Researcher: The target is a DUF1214 domain-containing protein from Hyphomicrobiales. The site spans several strands, their neighbouring loops and a short helical stretch, and the binder is a nanobody.

Target sequence: MPVSFARLNTYQLRFAPNQLPPVKGFWSLTMYDKDMFFVANPINRYSMSLRTNPVREPDGSLIIYVQNESPGPGKEANWLPAPKERFDLMMRLYWPDENTPSILDGSWIIPAITKVD

Starting nanobody: QVQLQESGGGLVQAGGSLRLSCAASGRTFSLLQMGWFRQAPGKEREFVATVTLIDGSTVYADFVKGRFTLSRDNAKNMVYLQMNSLKPEDTAVYYCGATPEILLGGAPGFWSYWGQGTQVTVSS

The two are predicted to dock like this:
């Protein structure tokens, strides 16, 4: 199974309103290539978190642009640069809210990731 | 801080079934994904099936083709792999894995905890 995302495709990762990761601390989303190395990129960005000040959509959702090329100047705050090769994304949760990882506590929905044509 | 113990492997004829179990103990409250991987002699460990514990979503390797089903018993901290229609190509050591991260593509290289493995042998 390819456990990584396809070469040169463009993806969006969307957190629905009120569906940011449920943490008392913080969360991060880190880009890795297929060999588990960081990916050199024009803006020296290797991870996204609220500390990188991504812009929310008017409805409160958060869209992260996962692609090799810039999504444009107005969207670069939300750009997580991807390599031209296959890649994976690691989400880390620091101090998860309610402090019990359980599938029965499924009130948080993992952000949707979509290929953009 | 997390220990994983697999069980349920064994010898089975082609077309048969096995149910693997993985018991997690220790500081399991931090885990966000669990799953099954396998390793045949002389080959690299490969992804079989994973579940994301927060929402119960499951991902299967393409070679599974509906033959395997991953399930979980939260109360017992158990993950199961029901393997049906087994083929000789399924012969491998099966490993339970667990991690406190969410890998959206499911790459095995970042998984934090592994069990010792359970042998599955499918005879023709």
């Amino acid at each position: 199974m390819p456990v990584s995302f396809a070469r040169l495709n463009t993806y969006q990762l969307r957190f629905a309103p009120n569906q940011l990761p449920p943490v008392k601390g913080f969360w991060s989303l880190t880009m890795y290539d297929k060999d588990m190395f960081f990916v050199a990129n024009p803006i020296n960005r290797y991870s996204m978190s609220l500390r990188t000040n991504p812009v929310r959509e008017p409805d409160g959702s958060l869209i992260i642009y996962v692609q090799n090329e810039s999504p444009g100047p107005g969207k670069e705050a939300n750009w997580l640069p991807a390599p031209k090769e296959r890649f994976d994304l690691m989400m880390r949760l620091y101090w998860p809210d309610e402090n019990t990882p359980s599938i029965l506590d499924g009130s948080w929905i993992i952000p949707a990731i979509t290929k953009v044509d | 801080q997390v220990q994983l113990q697999e069980s349920g492997g064994g010898l089975v004829q082609a077309g048969g079934s096995l149910r693997l179990s993985c018991a997690a103990s220790g500081r399991t409250f931090s885990l966000l994904q669990m799953g099954w991987f396998r390793q045949a002699p002389g080959k690299e460990r490969e992804f079989v099936a994973t579940v994301t514990l927060i929402d119960g979503s499951t991902v299967y390797a393409d070679f599974v083709k509906g033959r395997f089903t991953l399930s979980r018993d939260n109360a017992k901290n158990m993950v199961y792999l029901q393997m049906n229609s087994l083929k000789p190509e399924d012969t491998a050591v099966y490993y339970c894995g667990a991690t406190p991260e969410i890998l959206l593509g499911g790459a095995p290289g970042f998984w934090s905890y592994w069990g010792q493995g359970t042998q599955v042998t499918v005879s023709s």

How do they meet?

Modeller: The structures and the effects on binding are computed estimates, with no experimental test behind them. Numbering is sequential along each chain, without an antibody scheme. CDR3 pairs its backbone with target strand residues L89 and M91, while CDR2 rests against target W108 and I110. Each candidate carries swaps in the nanobody and is compared with the parent, the best design so far.

Researcher: What does D55S/G105L/F110Q do?

Modeller: Predicted binding is reduced. In the parent, D55 grazes target I110, the G105 backbone hydrogen-bonds to target D88, and F110 lies against target Y32, M36 and M90. Polar glutamine may suit that aromatic and methionine patch poorly, but the candidate has no reliable pose, so its contacts are unknown.

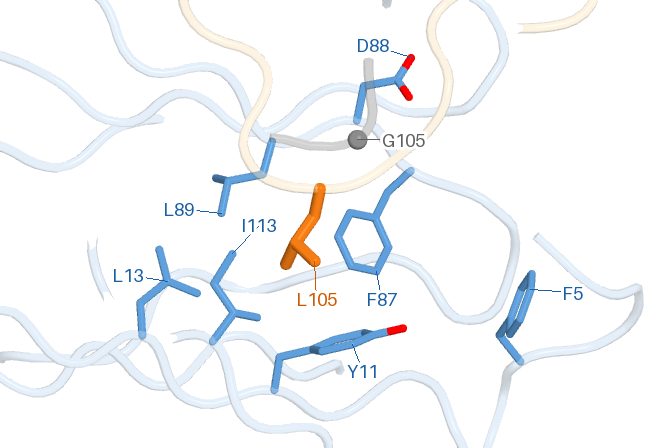
G105L near target F87, D88 and I113, with the old side chain gray, the new one orange and target residues blue. Dashes in these pictures mark polar contacts in a single prediction; only those that persist from model to model count as bonds in the text.

Researcher: And S30F/D55Y/G106P?

Modeller: The predicted effect is negative, and the pose is uncertain. S30 in CDR1 has no steady contact and D55 only a marginal one, whereas the G106 backbone hydrogen-bonds to target V3 and D88. Proline lacks an amide hydrogen and restricts the backbone, so it is a plausible cause.

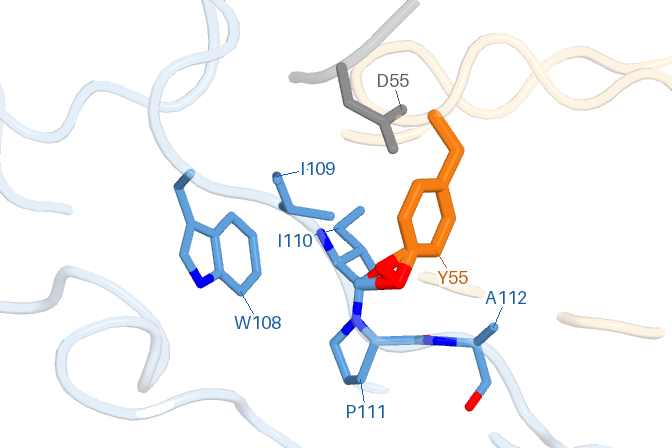
D55Y beside target W108, I110 and P111.

Researcher: What about V59L/A107M?

Modeller: Predicted binding is essentially unchanged, so the parent stays. In CDR2, V59 touches target M1, while leucine only brushes target P2. In CDR3, M107 keeps alanine's packing and backbone hydrogen bond with target D88 and also reaches target S4 and K34. The swaps may offset each other, or both may matter little.

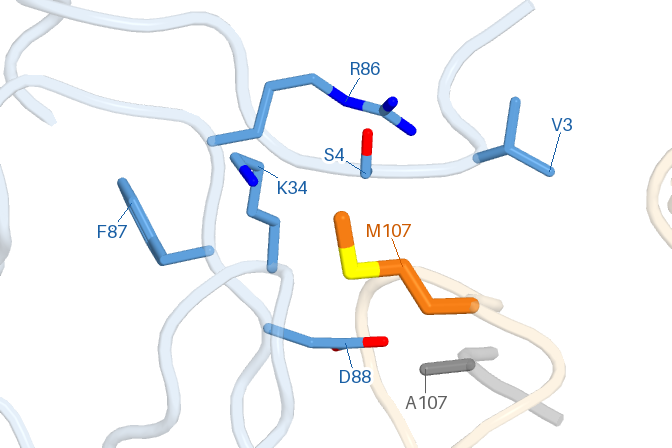
A107M with target S4, K34 and D88.

Researcher: How does F29S/L103P fare?

Modeller: It reduces predicted binding and leaves no dependable pose. F29 makes no lasting target contact, but L103 touches target M90 and sits between the residues that pair with the target strand. Proline could distort that pairing, and losing F29 could unsettle CDR1.

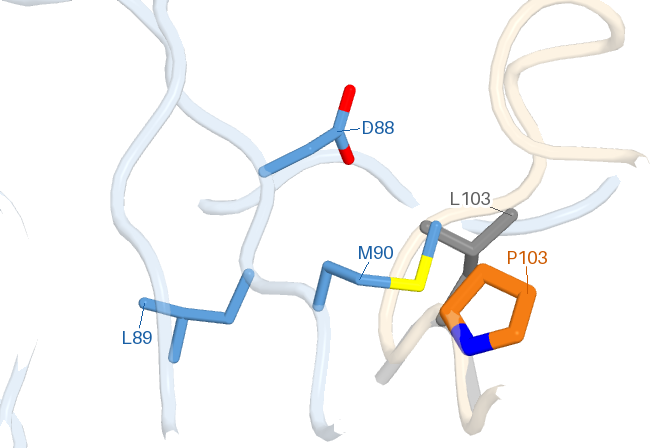
L103P alongside target D88, L89 and M90.

Researcher: What happens with I54F/A107R?

Modeller: The predicted effect is negative. The parent's I54 leans on target W108, and A107 on target D88. A rigid ring or a long, charged side chain might fit badly there, but with the candidate's placement unresolved, the contacts cannot say which.

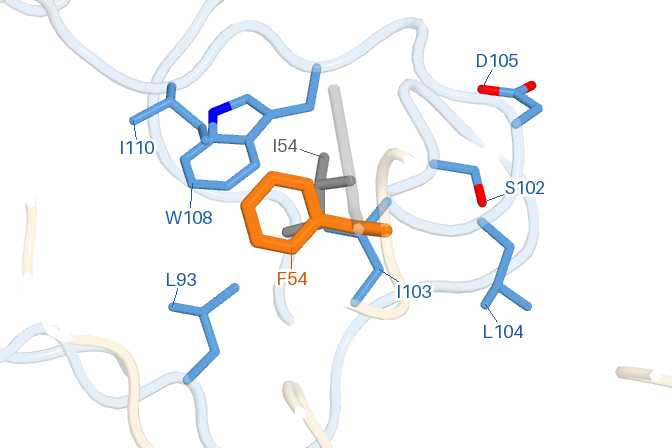
I54F near target L93, I103 and W108.

Researcher: And with F29Y/L53N/L104V?

Modeller: Predicted binding is reduced, with no clear pose. Neither F29 nor L53 steadily touches the target. L104 nestles against target F5 and L89 and pairs with the latter's backbone, so shorter valine may leave that hydrophobic space underfilled.

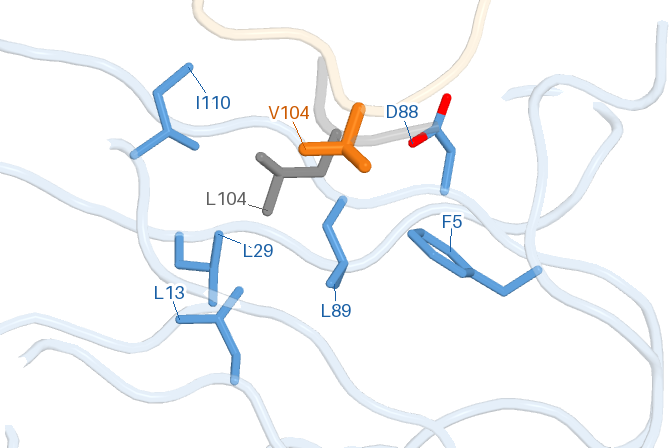
L104V overlaid on the parent's pose, among target F5, L13, L29 and L89.

Researcher: What does D55F/G106S/A107M give?

Modeller: Predicted binding is improved, and this becomes the parent. Where D55 skims target I110, F55 settles against target I103 and W108, a nonpolar surface that should suit a ring better than a carboxylate. S106 keeps the backbone bond to target D88 but loses the one to target V3. M107 retains target D88 and adds target K34 and F87.

Elsewhere, L104 gains target L13 and F110 gains target D88, while I54 leaves target W108 and E101 stops touching target R92. Since A107M brings no net gain alongside V59L, F55 is a likely contributor, though no swap is isolated.

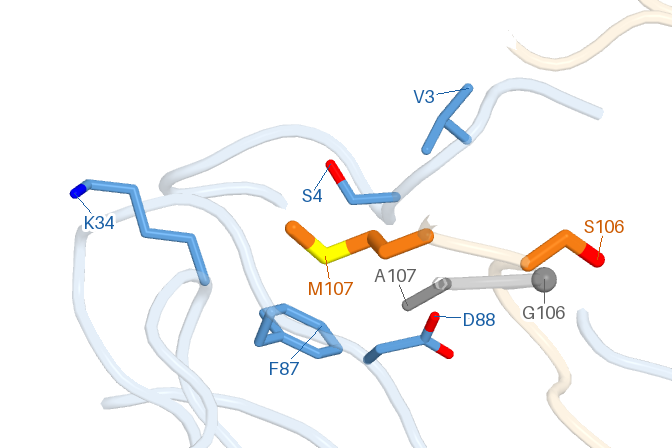
A107M and G106S beside target V3, K34, F87 and D88.

Researcher: How about T52I/T99S/G105R?

Modeller: The predicted effect is positive, and all three swaps carry forward. I52 touches target I110 as threonine does, with a more hydrophobic surface. Position 99 has no steady contact either way. R105 keeps glycine's backbone bond to target D88 and adds packing against target F87, D88 and I113; its long stem and positive charge plausibly suit that mixed nonpolar and acidic patch.

E101 also gains a salt bridge to target R92, V59 meets target I110, and L103 meets target D88. F55 loses target I103, and I102 loses target W108.

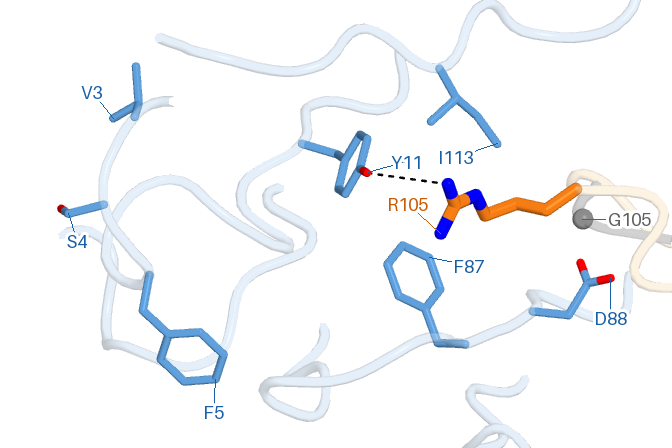
G105R near target Y11, F87, D88 and I113.

Researcher: What follows from S57Y/E101L/L103F?

Modeller: Predicted binding is sharply reduced, and no trustworthy pose emerges. The parent's S57 hydrogen-bonds to the backbone of target W108, E101 pairs with target R92, and L103 rests on target D88 and M90. Leucine cannot form that salt bridge, and the new rings may crowd their neighbours.

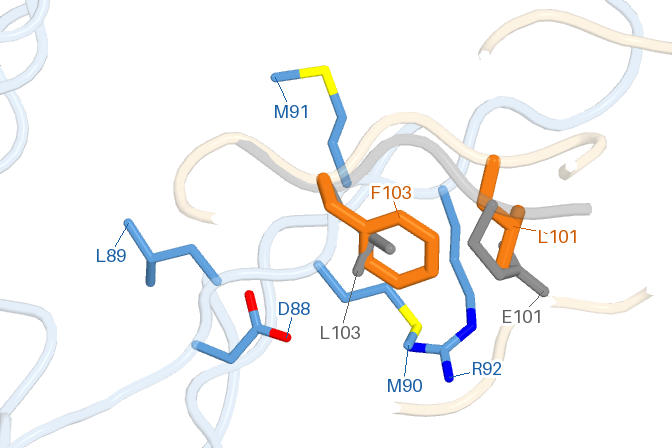
E101L and L103F with target D88, M90 and R92.

Researcher: And L32Y/P100R?

Modeller: This improves predicted binding and becomes the parent. By now L32 in CDR1 lacks a steady contact, whereas tyrosine lies against target P96, a common pairing of aromatic ring and proline. Neither residue at 100 consistently touches the target, so any contribution there may come through loop shape or charge. F55 regains target I103, and framework R72 hydrogen-bonds to the backbone of target L104.

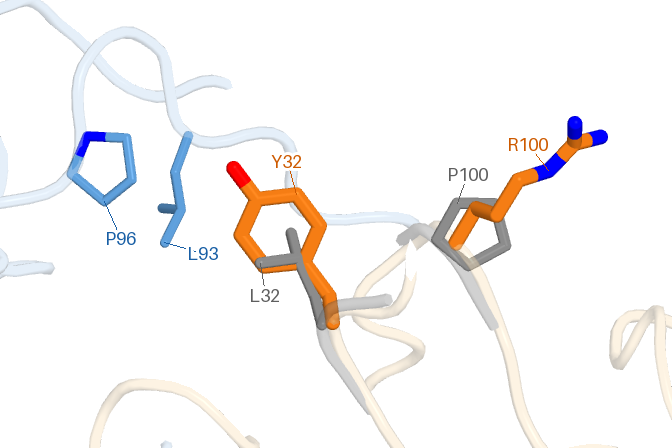
L32Y and P100R with target L93 and P96.

Researcher: What does L103D/G109A/F110M do?

Modeller: The predicted effect is strongly negative, with no settled pose. Aspartate would replace leucine's packing on target D88 and M90 with a negative charge beside an acid, which may repel. G109 only skims target M36, but methionine at 110 removes the ring lying against target Y32, M36 and D88.

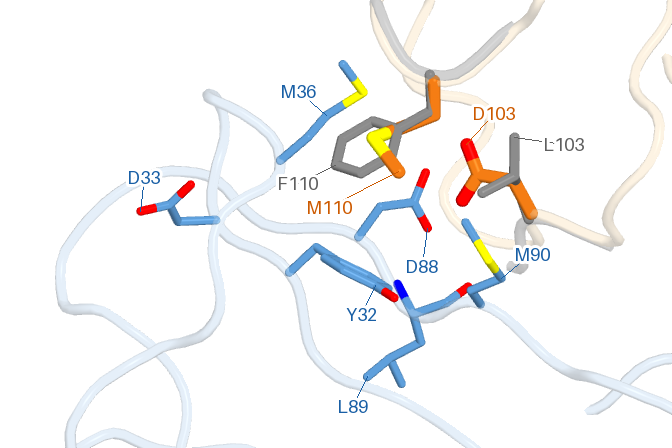
F110M and L103D overlaid on the parent's pose, near target Y32, M36, D88 and M90.

Researcher: How does I54K/L103Y compare?

Modeller: Predicted binding is greatly reduced, and the candidate cannot be placed reliably. I54 now touches target P96, where lysine would bring charge to a nonpolar contact. Tyrosine may be too bulky for L103's place by target D88 and M90. Every candidate replacing L103 fares worse, although each carries other swaps too.

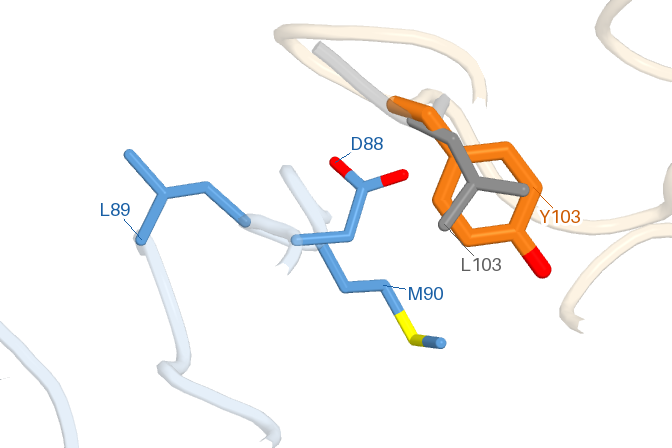
L103Y overlaid on the parent's pose, beside target D88, L89 and M90.

Researcher: What about Y32Q/R105W/S106F?

Modeller: It has a large negative predicted effect. Glutamine gives up the ring against target P96, and tryptophan replaces an arginine fitted among target Y11, F87, D88 and I113. Phenylalanine adds bulk where the S106 backbone bonds to target D88. Crowding is possible, but there is no credible pose to confirm it.

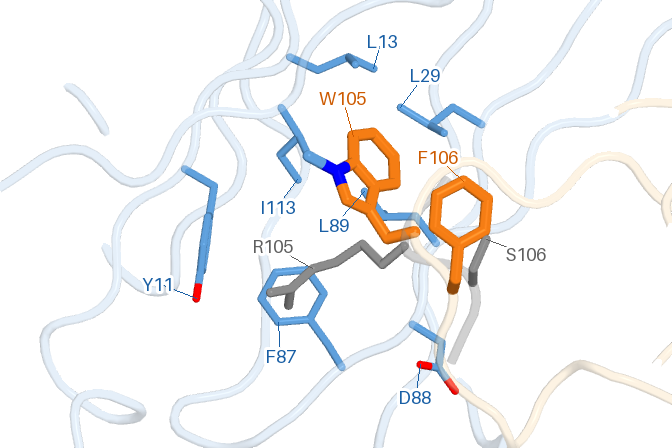
R105W and S106F near target Y11, F87, D88 and I113.

Researcher: And I102F/S106A?

Modeller: Predicted binding is much reduced. Like isoleucine, F102 pairs with the backbone of target M91 and touches target M91 and L93, while A106 preserves the backbone bond to target D88. Binder Y32 loses target P96 as F55 gains it, and binder L104 loses target I113. These modest shifts do not readily explain so large a drop.

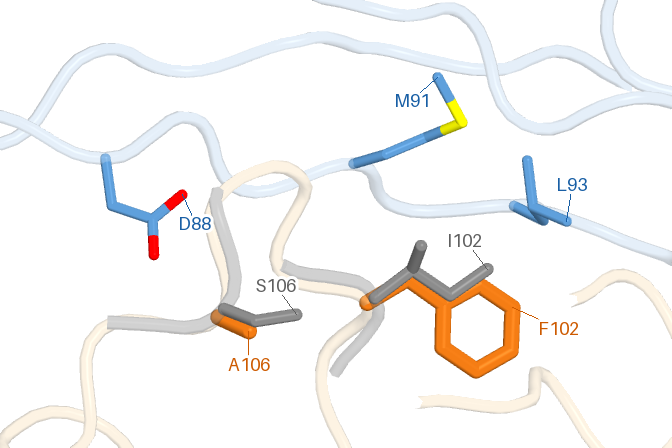
I102F and S106A with target D88, M91 and L93.

Researcher: What happens with F55K/L104I/S106V?

Modeller: The predicted effect is heavily negative, with the pose unresolved. The parent's F55 sits among target P22, L93, I103 and W108, and its L104 among target L13, L29, L89, M91 and I113. Lysine probably suits the first patch poorly. Isoleucine and valine branch close to the backbone, which could disturb the fit at 104 and the bond from position 106 to target D88.

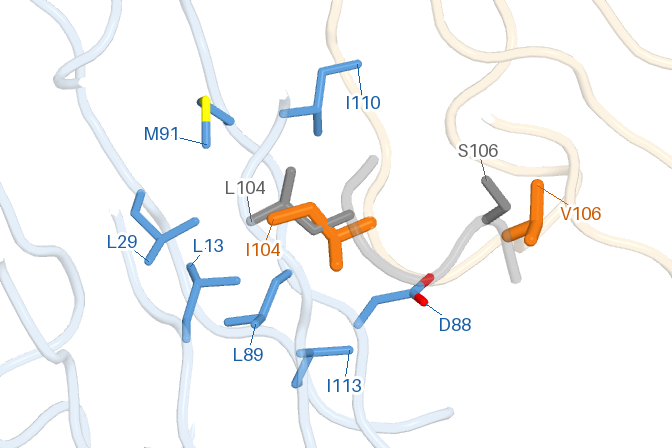
L104I and S106V overlaid on the parent's pose, among target L13, L29, D88 and L89.

Researcher: Which design is best overall?

Modeller: The one carrying L32Y/T52I/D55F/T99S/P100R/G105R/G106S/A107M. Its predicted binding is greatly improved over the start, with moderate confidence in the modelled interface.

Final sequence: QVQLQESGGGLVQAGGSLRLSCAASGRTFSLYQMGWFRQAPGKEREFVATVILIFGSTVYADFVKGRFTLSRDNAKNMVYLQMNSLKPEDTAVYYCGASREILLRSMPGFWSYWGQGTQVTVSS

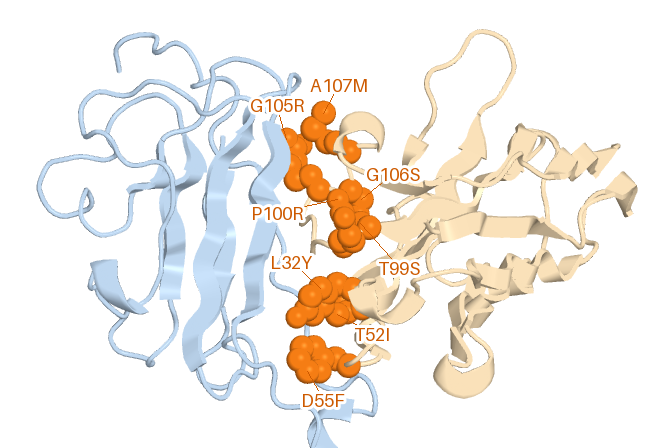
The whole final complex, with the target pale blue, the binder pale orange and side chains that differ from the start as orange spheres.

Researcher: So what does this target want from a binder?

Modeller: The predictions favor a CDR3 whose backbone pairs with target M91 and L89 through I102 and L104, then hydrogen-bonds to target D88 from positions 104 to 107. They favor aliphatic I102, L103 and L104, acidic E101 opposite target R92, long, flexible R105 and M107 flanking a small serine, and aromatic F110 by target Y32 and M36.

Outside CDR3, they favor an aromatic ring at 55 by target W108 and another at 32 by target P96, hydrophobic residues at 52 and 54, and a small hydrogen-bonding serine at 57.

They argue against proline at 103 or 106, large rings at 102, 103, 105 or 106, valine or isoleucine at 104, and charge at 54, 55 or 103. Because the swaps come in groups, each preference remains an inference.